# A minibinder against an Mth938-like domain-containing protein

The target was an Mth938-like domain-containing protein from a Xanthomonadales bacterium.

Target sequence: MQLVEQYSATQPPIDGIGDDWLSIGGRRWQESVMLAPERVEAWSCRQLDALDPAAFAAAIEIQPEVLLLATGTRLRFPSTALRMELQRQGLGLEVMDHRGAARTYNLLVSEGRRVVALFLIEPTDSRQ

Starting binder: SLEIVLAYLKKILKDIIEYLETGKVAPYDEPPSFEENLKNDIKNAIKLIKYYLKQEKEEEEEQ

Folding the sequences together gives this model.
Amino acid sequence: MQLVEQYSATQPPIDGIGDDWLSIGGRRWQESVMLAPERVEAWSCRQLDALDPAAFAAAIEIQPEVLLLATGTRLRFPSTALRMELQRQGLGLEVMDHRGAARTYNLLVSEGRRVVALFLIEPTDSRQ
Amino acid sequence: SLEIVLAYLKKILKDIIEYLETGKVAPYDEPPSFEENLKNDIKNAIKLIKYYLKQEKEEEEEQ
Repeated sequence: MQLVEQYSATQPPIDGIGDDWLSIGGRRWQESVMLAPERVEAWSCRQLDALDPAAFAAAIEIQPEVLLLATGTRLRFPSTALRMELQRQGLGLEVMDHRGAARTYNLLVSEGRRVVALFLIEPTDSRQ
Repeated sequence: SLEIVLAYLKKILKDIIEYLETGKVAPYDEPPSFEENLKNDIKNAIKLIKYYLKQEKEEEEEQ
């Protein structure tokens, strides 16, 4: 008997990730994306340095059990001030690089946890 | 938190076991190298553990 991780139809697992993209539910995203219970949608933040509490308005409303911030191909830590403000709003910010966040997201969703994951996907156009 | 880092490590282990038993890699471990991704994942998990342990010490000192 093989054990298969269980995922709900409303929060499917991440099924692919590269340096500047993420795939979930068979759809590829090449811009920052929010993964949340019952929805997947574009996220406004394009750079870690531009991150402020307003970028978390949806997560604050949802009040997930776990809030993941995926900082891209490298693990980077946002300001202490941002983390403390989110803590005052009832949210513990869990910071990971995007592969670690994808792996953790898939486990937590398979366990039935309510997760919001914010994946920062930075623009690639500056090199052309 | 250390709880979430533990979940991350558990998932790494599950993915290793799946690979050893079936030869399948998780979608986010696709080529070029499962081994290189695993190495990086472990390095990042260690960074996270150190980060959260430092936070716990600072919180204890503020009490």

All structures and binding changes described here were predicted by computer, not measured in the lab.

## The two binder helices

The first mutant combined Asn37→Tyr and Leu48→Met in the binder's second helix. Asn37 had grazed target Arg99, while Leu48 lay against target Leu75, Phe77 and Met96. Predicted binding weakened relative to the starting design, which remained the working design. Tyr37 still only grazed Arg99, and Met48 kept just Met96, suggesting that branched leucine filled this hydrophobic patch better.

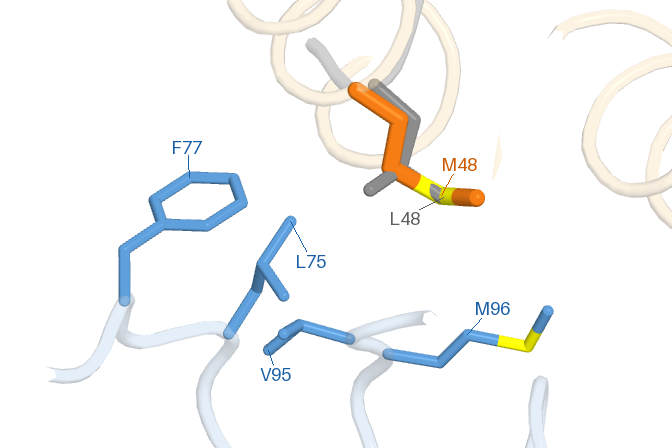
Leu48→Met beside target Leu75, Phe77 and Met96, with the old side chain gray, the new one orange and target residues blue. The close-ups each come from a single predicted structure, whose polar contacts are dashed; a bond that most other predictions lack is treated as absent in the text.

Next came Ile4→Glu and Tyr52→Lys. Ile4, in the first helix, had rested on target Val66 and Glu94, and Tyr52 had hydrogen-bonded to that glutamate. The pair greatly weakened predicted binding. No reliable pose emerged, but an acid in a partly hydrophobic site beside Glu94 was a plausible liability.

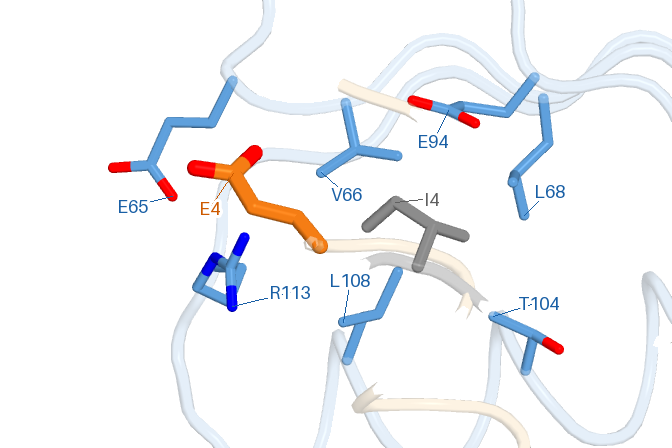
Ile4→Glu near target Val66, Leu68 and Glu94, overlaid on the earlier design's pose.

Lys10→Arg changed a residue with no steady contact, and Asn44→Met replaced one that touched target Leu75 and hydrogen-bonded to target Asp97. Modelled binding was essentially preserved, and neither change was kept. Arg10 reached target Leu107 and formed a salt bridge with target Glu111, while Met44 kept both neighbors without the hydrogen bond. Gains and losses may have cancelled.

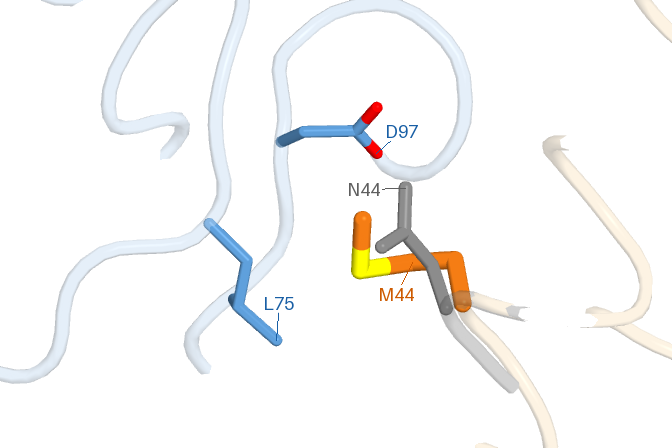
Asn44→Met beside target Leu75 and Asp97.

Ile4→Glu returned with Tyr8→Lys and Pro27→Lys. Besides Ile4's contacts, this disturbed those of Tyr8 with target Met96, Gly100 and Arg103, and of Pro27 with target Asp15. Predicted affinity was sharply reduced. The pose was too uncertain to read, though charging two largely nonpolar anchors on one helix probably contributed.

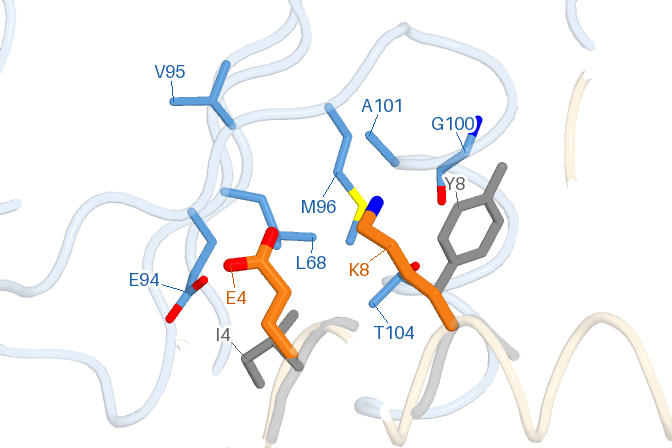
Ile4→Glu and Tyr8→Lys near target Glu94, Met96 and Gly100, overlaid on the earlier design's pose.

## The connecting loop and flanking helices

One mutant carried Ile4→Leu, Asp29→Ala and Tyr51→Trp. Ile4 had contacted target Val66 and Glu94, the loop's Asp29 had formed a salt bridge with target Arg103, and Tyr51 had leaned on target Phe77. The binding prediction was far weaker than for the working design. Without a dependable pose, the removed charge could not be separated from the two altered shapes.

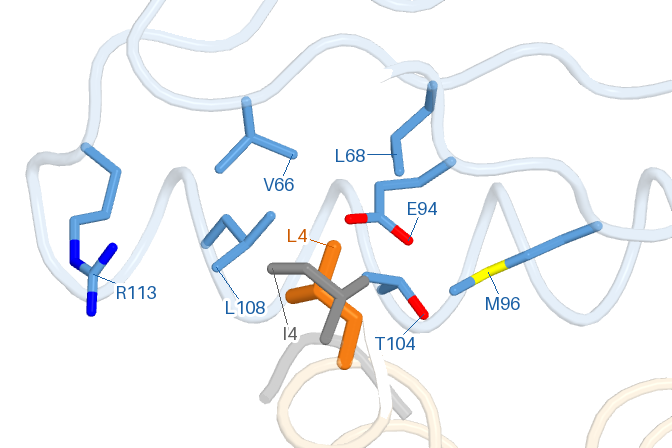
Ile4→Leu among target Val66, Leu68 and Glu94.

Asp29→Phe removed the same salt bridge, accompanied by Gln55→Asn, which shortened a residue touching target Arg83. These changes weakened computed binding. Asn55 still reached Arg83, and Phe29 spread over target Ile17, Arg99, Ala102 and Arg103, but binder Tyr28 lost its backbone hydrogen bond to Arg99. The added nonpolar contact apparently did not repay the lost polar ones.

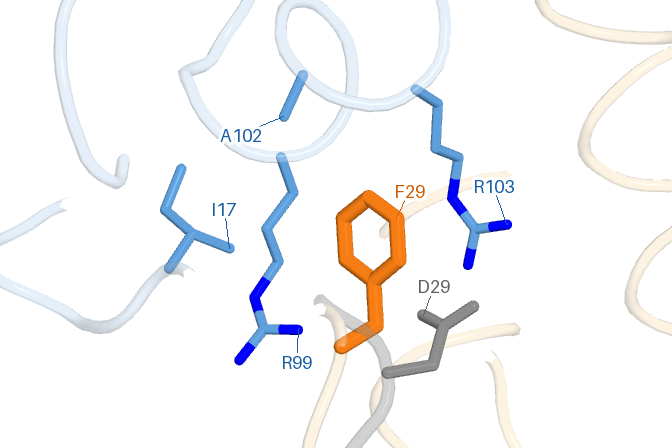
Asp29→Phe beside target Ile17, Arg99, Ala102 and Arg103.

Tyr8→Arg, Asn37→Gly and Asn44→Leu replaced residues that had met, respectively, target Met96, Gly100 and Arg103; Arg99, faintly; and Leu75 and Asp97. Predicted binding stayed about level, so the working design stood. Arg8 kept Met96 and hydrogen-bonded to target Thr104, while Leu44 covered Met96 and Gly100. This may have offset the contacts with Arg103 lost by binder Lys11, Ile12 and Asp15.

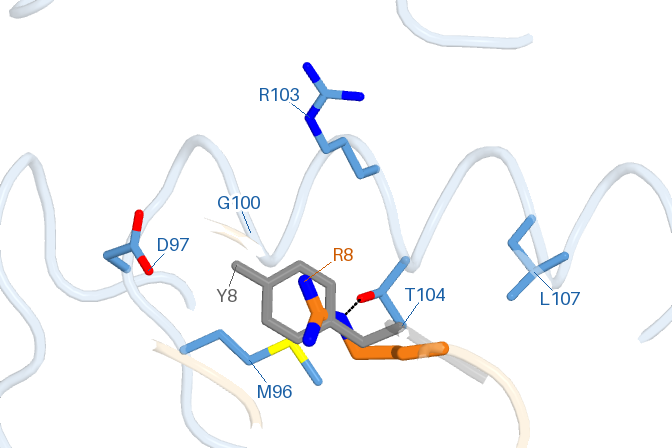
Tyr8→Arg near target Met96, Gly100 and Thr104.

Tyr28→Phe was tested with Asn37→Val and Gln55→Glu. Tyr28 had lain against target Ala102 and Arg103 and made the backbone bond to Arg99; Asn37 had brushed Arg99, and Gln55 had touched target Arg83. Expected affinity fell steeply. Glu55 gained a salt bridge with Arg83, but Phe28 settled on target Ile17 and Arg103 without the backbone bond, and binder Leu48 lost target Met96. The binder may have sat less snugly overall.

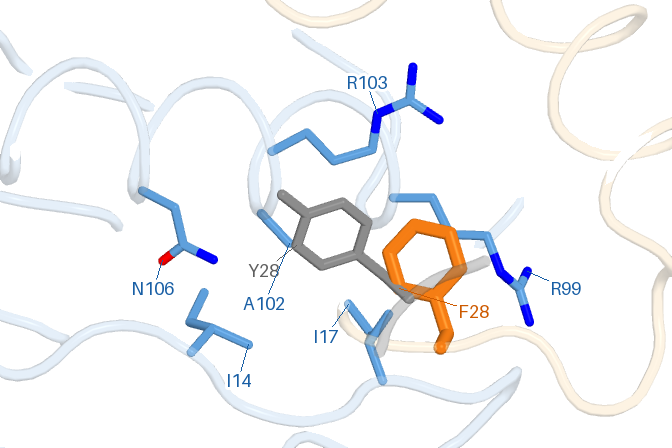
Tyr28→Phe near target Ile17, Arg99, Ala102 and Arg103.

## The first helix and the loop against the target's Arg103 helix

Ala7→Val enlarged a residue that scarcely reached target Leu107 and Leu108, and Leu38→Ile changed one with no lasting contact. Predicted binding improved, and this mutant became the working design. Val7 now pressed against both leucines, whereas Ile38 only skimmed target Arg103. Filling a small hydrophobic gap at position 7 was the likelier explanation, although neither change was tested alone.

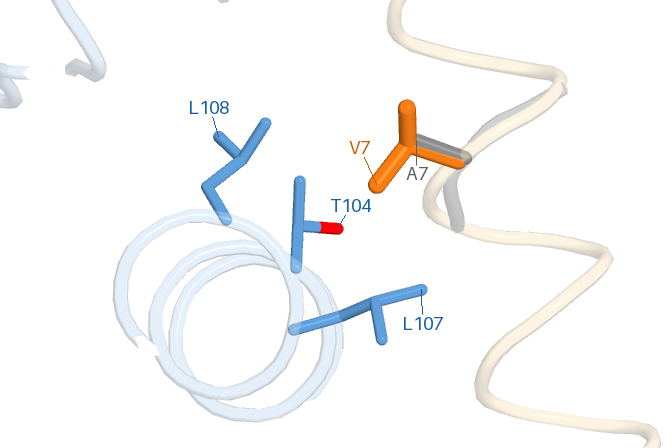
Ala7→Val facing target Thr104, Leu107 and Leu108.

Tyr8→Phe, Lys11→Ala and Tyr28→Leu followed. Tyr8 had contacted target Met96, Gly100 and Arg103, and Lys11 target Arg103 and Leu107. Tyr28 by then touched target Ile17 and Arg103, with its backbone bond to Arg99 intact. The trio strengthened modelled binding and was carried forward. Phe8 retained Met96 and Gly100, and Ala11 kept both partners. Leu28 preserved its predecessor's contacts and added target Ile14, Gly16 and Ala102. A closer fit for the loop and one less positive charge beside Arg103 could both have helped.

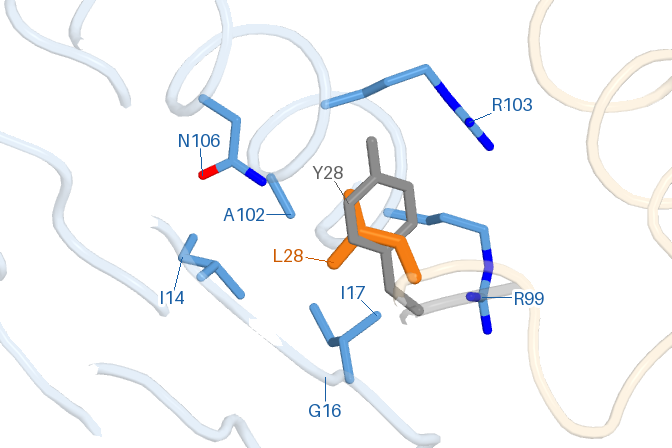
Tyr28→Leu among target Ile14, Gly16, Ile17, Ala102 and Arg103.

Leu28→Ile altered that newly seated residue, together with Lys10→Phe at a position just brushing target Leu107. Computed binding was about the same, and the changes were not retained. Phe10 remained peripheral, while Ile28 kept everything except target Ile14. The site seemed to accept either branched aliphatic residue.

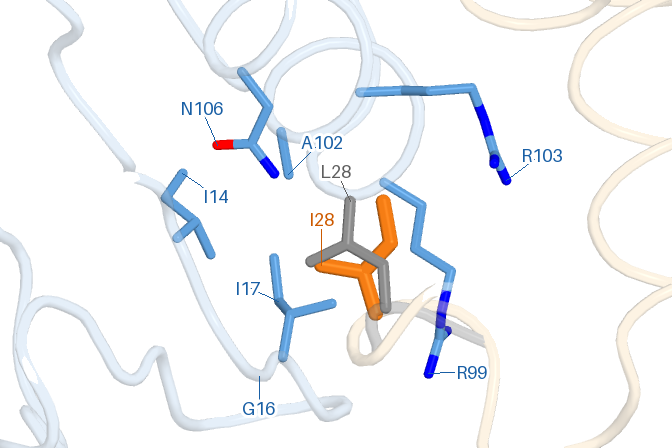
Leu28→Ile near target Ile14, Gly16, Ile17 and Ala102.

Val7→Ala and Phe8→Tyr restored two starting residues, alongside Asp29→Glu. Val7 had been touching target Thr104, Leu107 and Leu108, Phe8 target Met96 and Gly100, and Asp29 target Arg103. Predicted affinity dropped greatly. Tyr8 and Glu29 kept their partners, but Ala7 hardly reached its three. Reopening that gap probably mattered, though the contacts did not fully explain so large a drop.

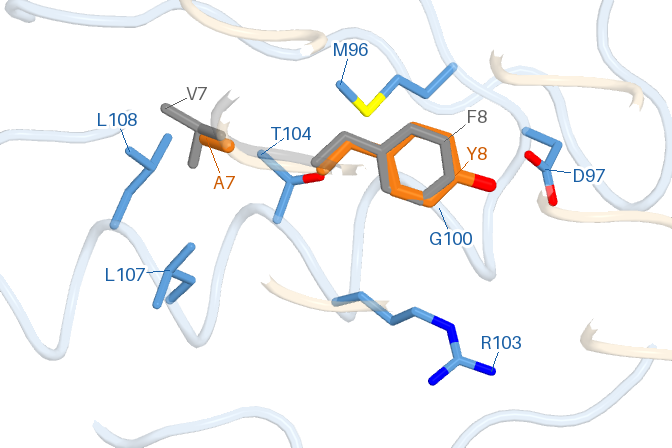
Phe8→Tyr and Val7→Ala beside target Met96, Gly100, Thr104, Leu107 and Leu108.

Val7→Pro and Leu28→Tyr changed both the contact with the target's Leu107 patch and the one around target Ile17. The prediction was for weaker binding than the working design's. Pro7 held only target Leu108, and Tyr28 missed target Ile14 and Gly16. Proline, which cannot donate a backbone hydrogen bond, may also have distorted the first helix.

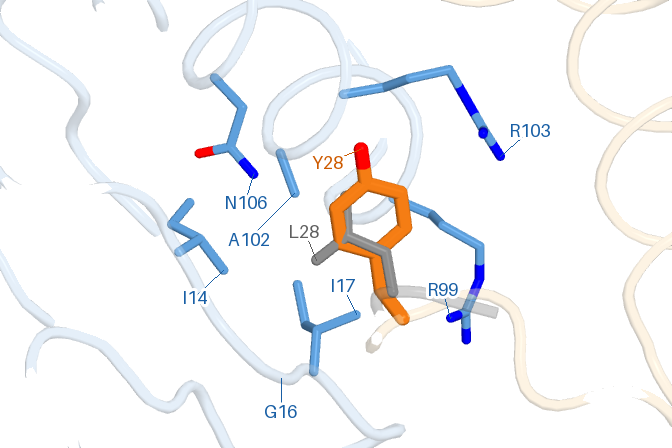
Leu28→Tyr near target Ile14, Gly16, Ile17 and Arg103.

Val7→Leu and Phe8→Arg replaced the neighbors covering target Thr104, Leu107 and Leu108, and Met96 and Gly100. Together they greatly weakened predicted binding. Arg8 kept its partners and added a salt bridge with target Asp97, but Leu7 retained only Leu107. Since arginine at position 8 had been tolerated in another combination, a poor fit of the longer leucine was the stronger suspect.

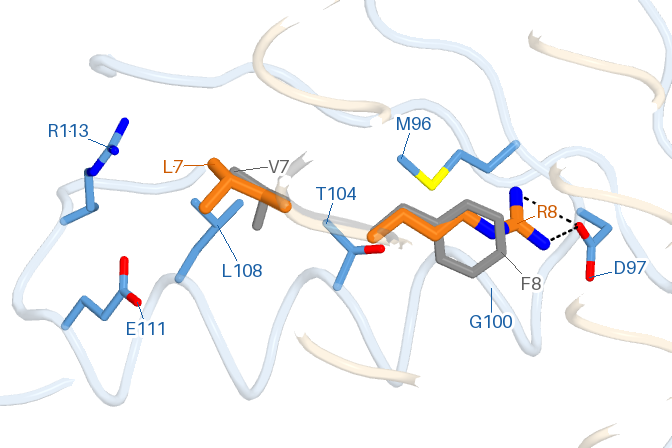
Phe8→Arg and Val7→Leu near target Met96, Asp97, Thr104 and Leu108.

## The loop's edge and the helix faces

Ala26→Ser and Glu30→Ser changed two loop residues that had no consistent target contact. Modelled binding was enhanced, making this the working design. Ser26 lightly touched target Arg103, Ser30 stayed clear, and binder Asp41 gained closer contact with Arg103. These small shifts did not clearly explain the gain; the loop's shape may have been involved.

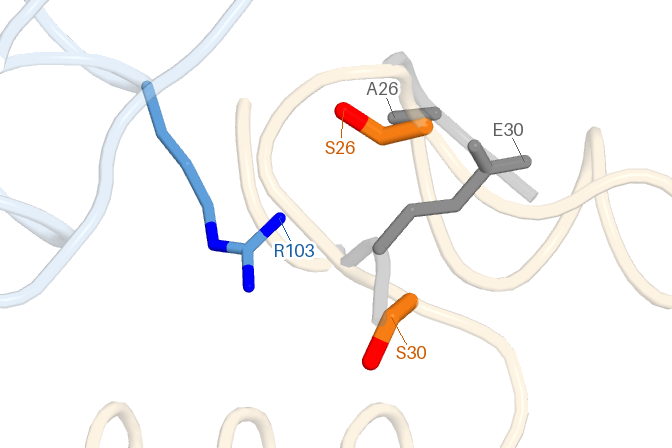
Ala26→Ser and Glu30→Ser with target Arg103.

Ser1→Asn, Val7→Leu and Tyr51→Leu were then combined. Ser1 had hydrogen-bonded to target Glu94, Val7 had filled the patch around target Leu107, and Tyr51 had met target Phe77. Computed affinity was much reduced. Asn1 and Leu51 kept their partners, while Leu7 made only glancing contact with target Leu107, Leu108, Glu111 and Arg113. Leucine again appeared to fit poorly where valine had nestled.

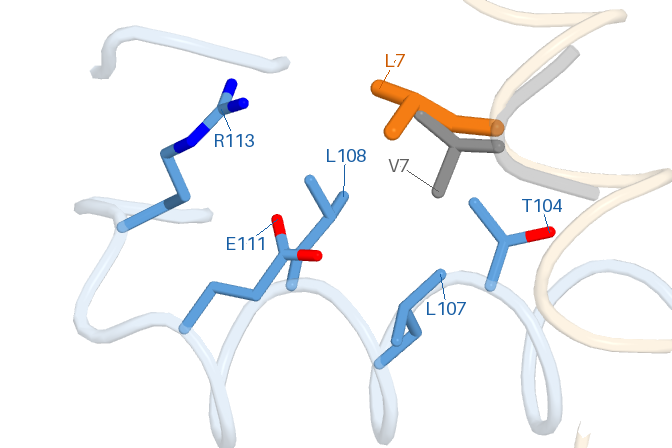
Val7→Leu near target Thr104, Leu107, Leu108 and Glu111.

Ala11→Trp and Leu48→Gln came with Glu56→Ser. Ala11 had sat against target Arg103 and Leu107, Leu48 against target Leu75, Phe77 and Met96, and Glu56 had no regular partner. Predicted binding was far weaker than for the working design. Trp11 lay on target Arg99 and Arg103, and binder Val7 lost target Thr104 and Leu108. Gln48 exchanged its hydrophobic contacts for a hydrogen bond to the backbone of target Val95. Bulk at 11 probably displaced the helix, while polarity at 48 gave up a nonpolar anchor.

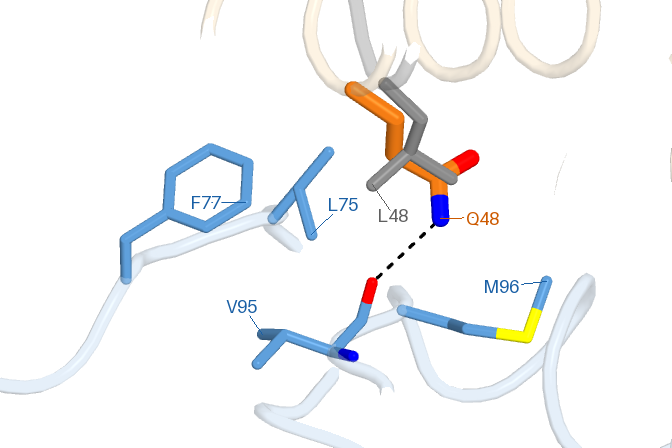
Leu48→Gln beside target Leu75, Phe77, Val95 and Met96.

## What the target wants from a binder

The best design carried Ala7→Val, Tyr8→Phe, Lys11→Ala, Ala26→Ser, Tyr28→Leu, Glu30→Ser and Leu38→Ile. Its modelled interface was confident, and it was predicted to bind far better than the starting design.

Final binder: SLEIVLVFLKAILKDIIEYLETGKVSPLDSPPSFEENIKNDIKNAIKLIKYYLKQEKEEEEEQ

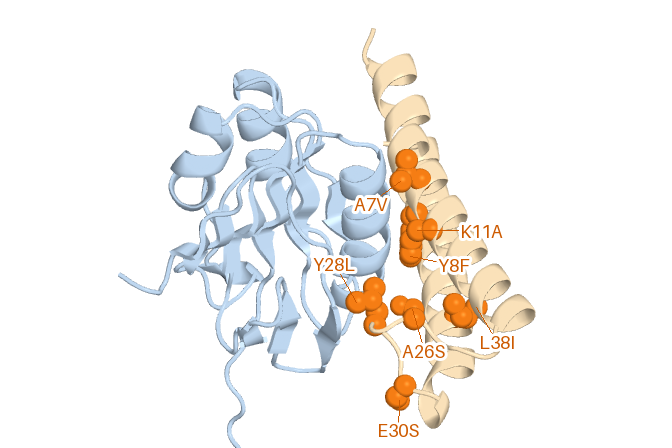
The final complex, with the target pale blue, the binder pale orange and side chains that differ from the start as orange spheres.

The predictions favored closely sized hydrophobic side chains. On the binder's first helix, these were Ile4 against target Val66, Val7 against target Thr104, Leu107 and Leu108, Phe8 over target Met96 and Gly100, and a small Ala11. In the loop they favored leucine or isoleucine at 28, beside target Ile17 and Ala102, with its backbone bond to target Arg99. On the second helix they favored Leu48 and Tyr51 at the target's Phe77 patch.

Polar contacts framed this core. Binder Asp15, Asp29 and Asp41 formed salt bridges with target Arg103, while binder Ser1 and Tyr52 hydrogen-bonded to target Glu94. Binder positions 10 and 44 appeared more permissive.

Because the changes came in groups, individual effects remained inferences. With that caveat, the predictions argued against an acid at binder position 4, against alanine, proline or leucine in place of Val7, and against tryptophan at 11, loss of the acid at 29 or replacement of Leu48. An added salt bridge did not rescue mutants whose hydrophobic fit had loosened.